Interviewer: What is the target?

Designer: It is VapC, a bacterial ribonuclease.

Interviewer: The target's sequence is: MSRAVLDASALLALLNQEVGAEKVAPFLADAAISTVNLAEVVTRLALAGMPESAIREVLNVLPLETVLFDVEQSIEVGLLAPATRPSGLSLGDRVCLVLARRLDATAVTADQAWADIDAGVSVKLIR

The starting design, a 93-residue minibinder, is: DNDKIIEYILAVLDILLDVVDLIMKFKEKNGKLSPKMKKILEELKEAIKKQKKEFKDEDDDEKIYKEFEKLLKFIKKLFKELAEEEKKKKKKK

In silico complex, binder last:
């Protein structure tokens, strides 16, 4: 129950010392992230001006497990849309929820919209 | 150009120091920070701070990269040890 799957907002909060970073750090040693959500993180860091080499070094050192997004996960993400559409969750949000469900882990996010999701996944809001 | 390289190295080290500080703070407040792990994390914090000071005015780029790579390998090894410790705690009998 203490294993976590981070969405992009949670990891960015840690890396940028945003409100809630202190709630992400305890999960870091046993956390996973989908390569789709990792791409979102890298996108935000690059747009903020962080050089490629710095992005690679930070991600290489952190003890995050990166999980490849595959065909079976793609199907599960699509099938989750009816349950999550009323809450406005994006594709990337559903990717994170599917991975958390597959790993029997808590999905960790900064997005309040996840509080109302009935998708069979424990959710931790960091702010 | 090459001054930007030093600036990004320092930014990376700042991020990693902040993460170490948060992990230590959480483990200390929850009584889960063993004396051995506390010593290792304190040594890591001191090593990062020392390298930041040494890099500020260092002009030898090859020396900077060599020391930075050594420090990153040590940090990565420490994070692996922390991750393994957490997984052992989650294995119930």

Where do they meet?

Designer: The binder's first and third helices lie against a largely helical surface, including the target's L14 to L28 and S53 to V61, with loops alongside. All structures and outcomes here are computed, and none is measured. Each variant is compared with the incumbent, the best design so far.

Interviewer: Is binding lost with D18->Q in the binder's first helix?

Designer: No, it's predicted to be preserved. Aspartate and glutamine both rest against the target's Q17, so the longer, neutral side chain finds nothing new. The starting design remains the incumbent.

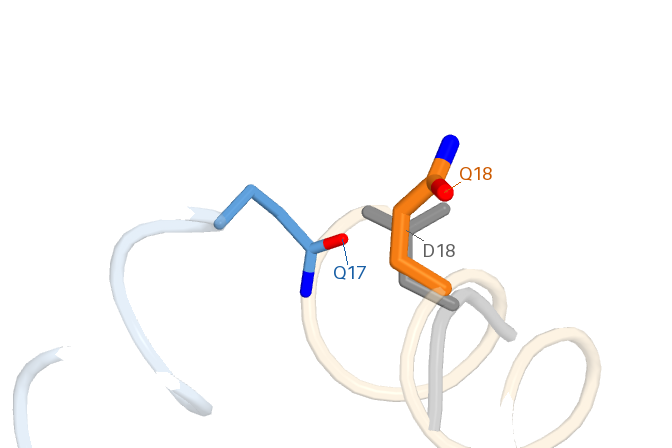
D18->Q is shown beside the target's Q17, with the old side chain gray, the new one orange and target residues blue. Throughout, dashed lines are the polar contacts of just the one model drawn; some don't hold up in repeat predictions, and the text doesn't count them.

Interviewer: Could I15->V, in the same helix, cost the binder some of its grip?

Designer: Yes, the predicted grip loosens sharply. I15 nestles against the target's L15 and V58, whereas the valine variant cannot be placed reliably. Losing a methyl group may leave a gap in that hydrophobic patch.

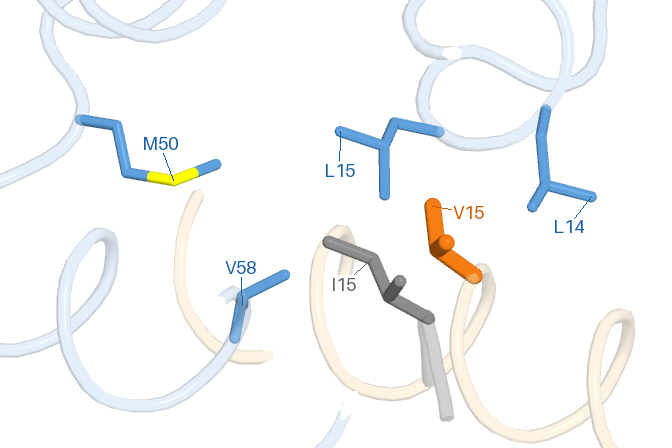
I15->V is shown with the target's L14, L15, M50 and V58.

Interviewer: Would you expect D18->N to destabilise the complex?

Designer: No, the complex is likely stabilised. Asparagine keeps the contact with the target's Q17 and adds a hydrogen bond to it, while the binder's K87 gains contact with the target's D30. An amide at aspartate's length seems to suit Q17. This variant becomes the incumbent.

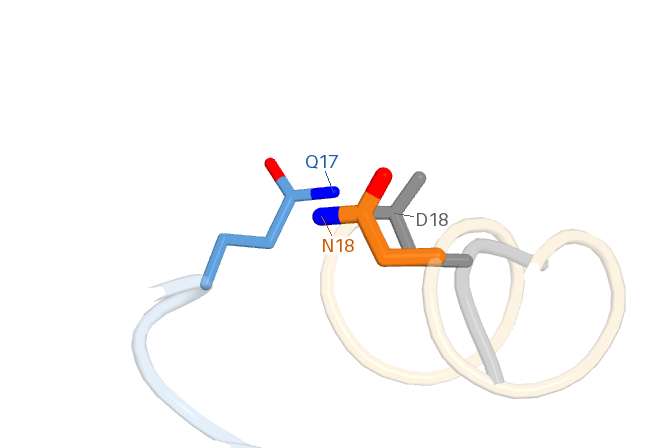
D18->N is shown beside the target's Q17.

Interviewer: Can an N18->E variant out-bind it?

Designer: No, it's predicted to fall far short. The hydrogen-bonded fit to the target's Q17 gives way to an uncertain binding arrangement. Aspartate and glutamine are both tolerated, so neither charge nor length alone explains this, though their combination might.

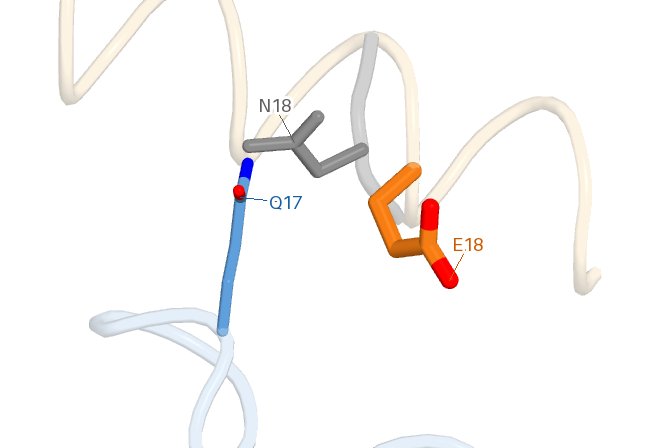
N18->E is shown beside the target's Q17.

Interviewer: Is binding lost with F68->Y and A83->S, both in the third helix?

Designer: No, predicted binding improves. F68 has no lasting target contact, but tyrosine meets the target's E57 and hydrogen-bonds to it. Serine keeps alanine's contact with the target's A29 and adds a hydrogen bond to its backbone. Each new hydroxyl could help, and the credit can't be divided. Both are carried forward.

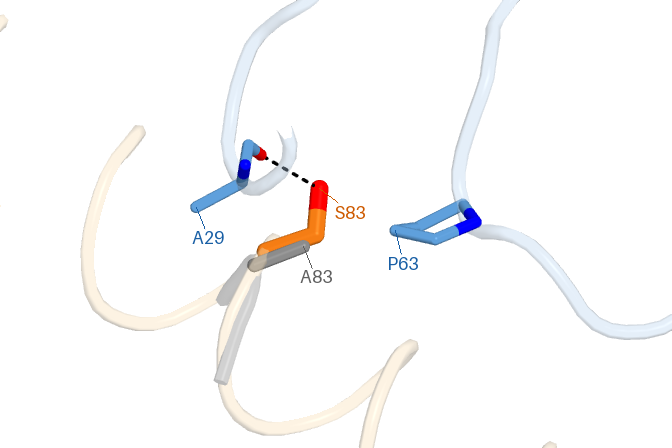
A83->S is shown with the target's A29 and P63.

Interviewer: Could L72->S, also in the third helix, weaken the grip?

Designer: Yes, the modelled grip is much weaker. Leucine lies across the target's E57 and V61, and with serine no dependable placement emerges. A small, polar side chain probably cannot cover that surface.

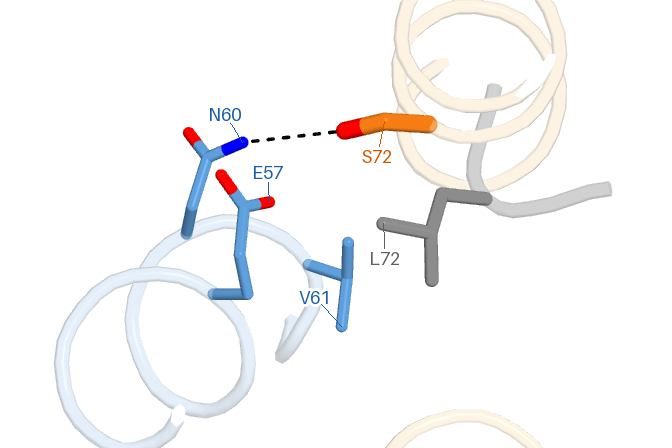
L72->S is shown with the target's E57, N60 and V61.

Interviewer: Would you expect K32->N, in a loop, and E86->Y, in the third helix, to destabilise the complex?

Designer: Yes, it is likely destabilised. Neither residue at binder position 32 engages the target steadily. Tyrosine extends position 86's contact from the target's A29 to D30, and the binder's V19 reaches the target's L62. However, the binder's K90 loses its backbone hydrogen bonds to the target's M1 and S2. The ring may disturb that corner, though neither substitution is isolated.

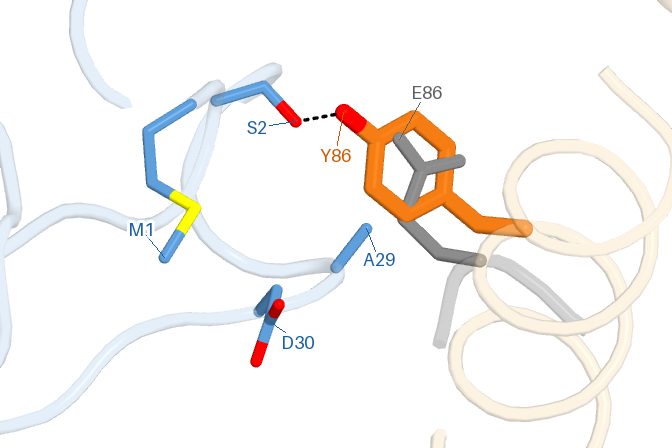
E86->Y is shown with the target's M1, S2, A29 and D30.

Interviewer: Can a variant with I23->V and F26->E, in the first helix, out-bind the incumbent?

Designer: No, it's a predicted tie. I23 sits against the target's A25, while valine only grazes A25 and L28. Glutamate keeps phenylalanine's contact with the target's P26 but not M1, and the binder's L22 slips off A25. These contacts appear to have some slack. The incumbent stays.

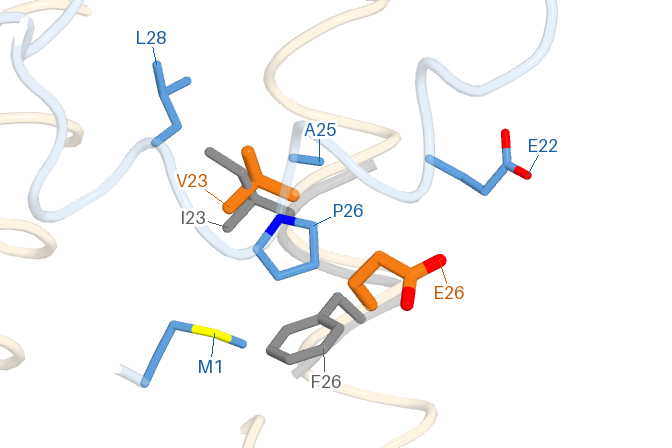
F26->E and I23->V are shown with the target's M1, E22, A25, P26 and L28.

Interviewer: Is binding lost with V19->Y, in the first helix, and E86->M?

Designer: No, it's computed to hold about level. Valine touches the target's L14, and tyrosine also reaches A25, L28, L62 and P63. But methionine only brushes the target's P26 and A29, and the binder's N18 and S83 lose their hydrogen bonds. The gains and losses may cancel, and neither substitution is kept.

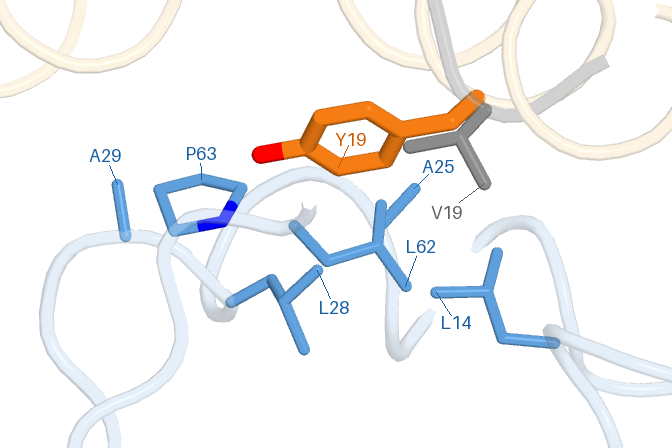
V19->Y is shown with the target's L14, A25, L28, A29, L62 and P63.

Interviewer: Could Y8->K and F26->T, both in the first helix, cost some grip?

Designer: No, the predicted grip tightens greatly. Y8 leans on the target's S53 and A54. Lysine keeps A54, hydrogen-bonds to S53 and forms a salt bridge with E57. Threonine retains the target's P26 and trades M1 for E22. The binder's K27 also gains a hydrogen bond to P26's backbone, and its I23 reaches the target's L28, though its I15 leaves the target's L15. Charge pairing is a plausible contributor, but the substitutions come together, and both enter the incumbent.

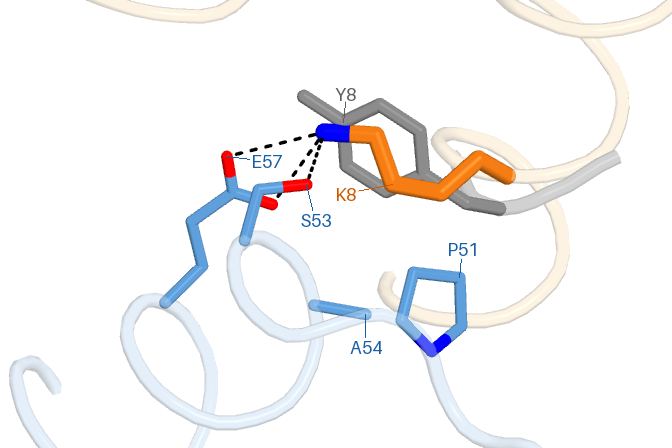
Y8->K is shown with the target's P51, S53, A54 and E57.

Interviewer: Would you expect Y68->N and F79->I, in the third helix, to destabilise the complex?

Designer: Yes, it is likely destabilised severely. Y68 hydrogen-bonds to the target's E57, and F79 covers its V61, L62 and P63. With both rings gone, the binder's position is uncertain. Asparagine may be too short, or isoleucine the wrong shape, or both.

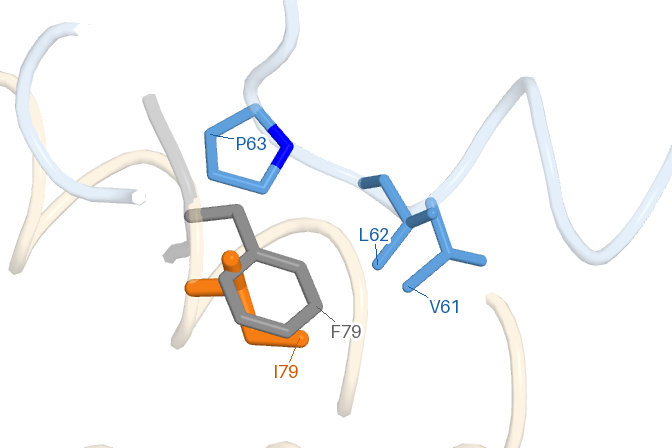
F79->I is shown with the target's V61, L62 and P63.

Interviewer: Can the K27->M variant, changed in the first helix, out-bind the incumbent?

Designer: No, they are predicted to tie. Methionine still touches the target's P26 but lacks lysine's hydrogen bond to its backbone, so that bond seems dispensable. K27 stays.

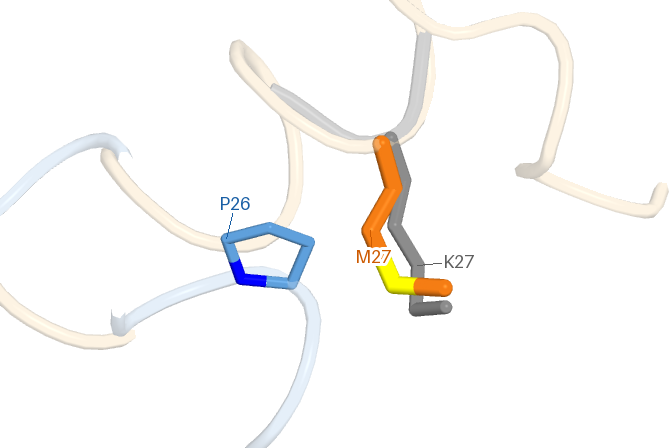
K27->M is shown beside the target's P26.

Interviewer: Is binding lost with I23->T and, in the third helix, F74->K?

Designer: No, it's expected to be preserved. Threonine only skims the target's A25 and L28, where isoleucine sits snugly, and binder position 74 has no regular target contact either way. Position 23 again looks forgiving, but neither substitution is adopted.

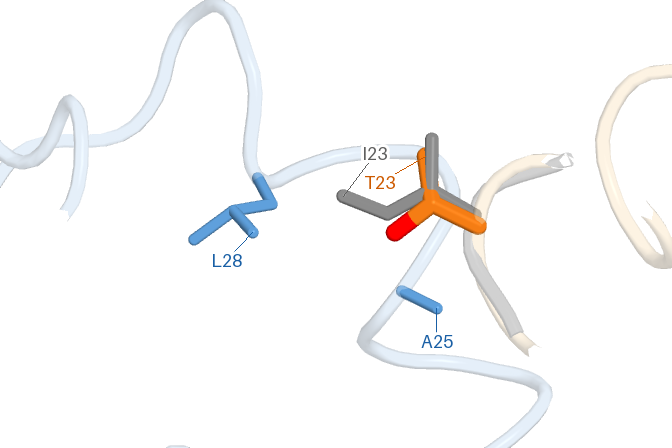
I23->T is shown with the target's A25 and L28.

Interviewer: Could I9->V and E54->K, in the binder's first and second helices, loosen its hold?

Designer: Yes, the modelled hold loosens. Neither position engages the target steadily before or after, so the contacts don't explain it. An effect on the binder's own fold or charge is possible.

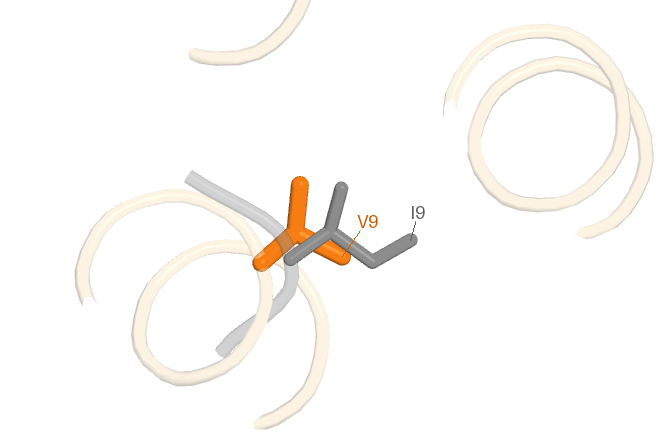
I9->V is shown, with no target residue close enough to draw.

Interviewer: Would you expect L72->A and K90->H, in the third helix, to destabilise the complex?

Designer: Yes, a large loss of stability is predicted. Alanine hardly reaches the target's E57 and V61. Histidine keeps lysine's backbone hydrogen bond to the target's M1 and touches R3, but loses the bond to S2 and swaps the D30 salt bridge for a hydrogen bond. The binder's K8 also loses S53, A54 and E57. Given the serine result, shrinking L72 is a likely cause, though histidine may contribute.

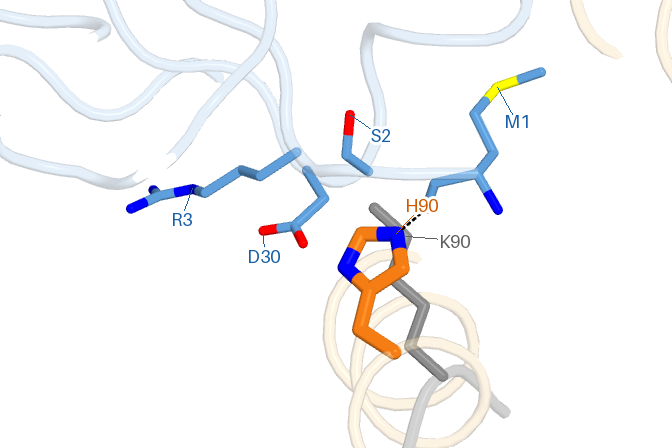
K90->H is shown with the target's M1, S2, R3 and D30.

Interviewer: Can the K32->I variant out-bind the incumbent?

Designer: No, the prediction is a tie. Lysine grazes the target's M1, and isoleucine its P26 and F27. The binder's E86 takes over from K87 against the target's D30. This loop position seems peripheral, and K32 stays.

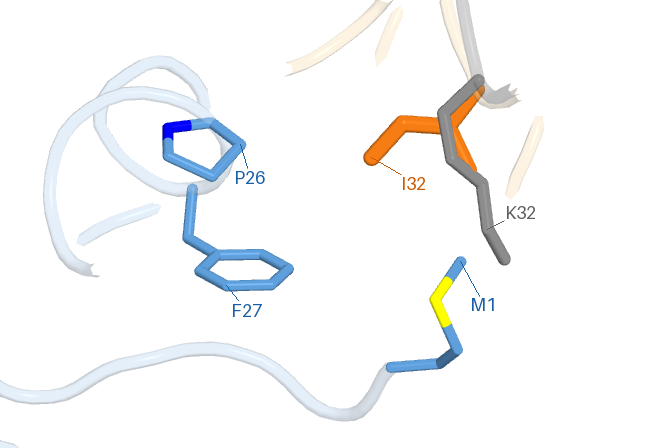
K32->I is shown with the target's M1, P26 and F27.

Interviewer: Which design is best overall?

Designer: The one carrying Y8->K, D18->N, F26->T, F68->Y and A83->S. It is predicted to bind far better than the start, with a confidently modelled interface.

Its sequence is: DNDKIIEKILAVLDILLNVVDLIMKTKEKNGKLSPKMKKILEELKEAIKKQKKEFKDEDDDEKIYKEYEKLLKFIKKLFKELSEEEKKKKKKK

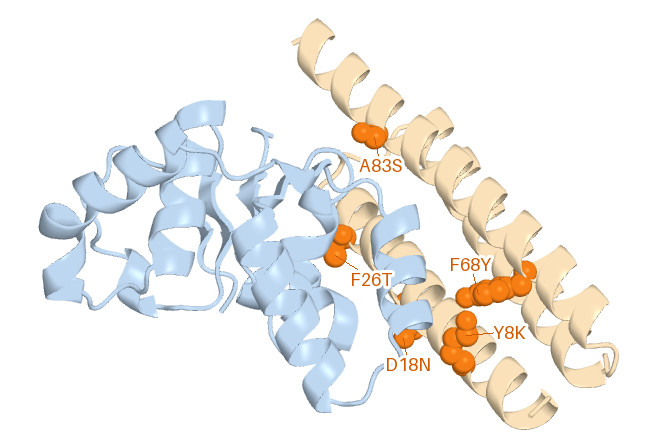
The whole final complex is shown with the target pale blue, the binder pale orange and side chains that differ from the start as orange spheres.

Interviewer: What does this target want from a binder?

Designer: The predictions favor substantial hydrophobic side chains over the target's V58, V61 and their neighbours. The binder's I15 and L72 have the clearest support, with F79 implicated only in a paired change.

Around that core, they favor polar groups that reach a partner: asparagine at binder position 18 for the target's Q17, lysine at 8 and tyrosine at 68 for E57, serine at 83 for A29's backbone, and lysine at 90 for D30 and the chain's start. Of these, only N18 is tested alone, and K8's gain comes together with T26.

Binder positions 23, 26, 27 and 32 appear more flexible in what they accept. The predictions argue against shrinking I15 or L72, placing glutamate at 18, or replacing Y68 and F79 together with smaller residues, and they caution against assuming that substitutions away from the interface are harmless.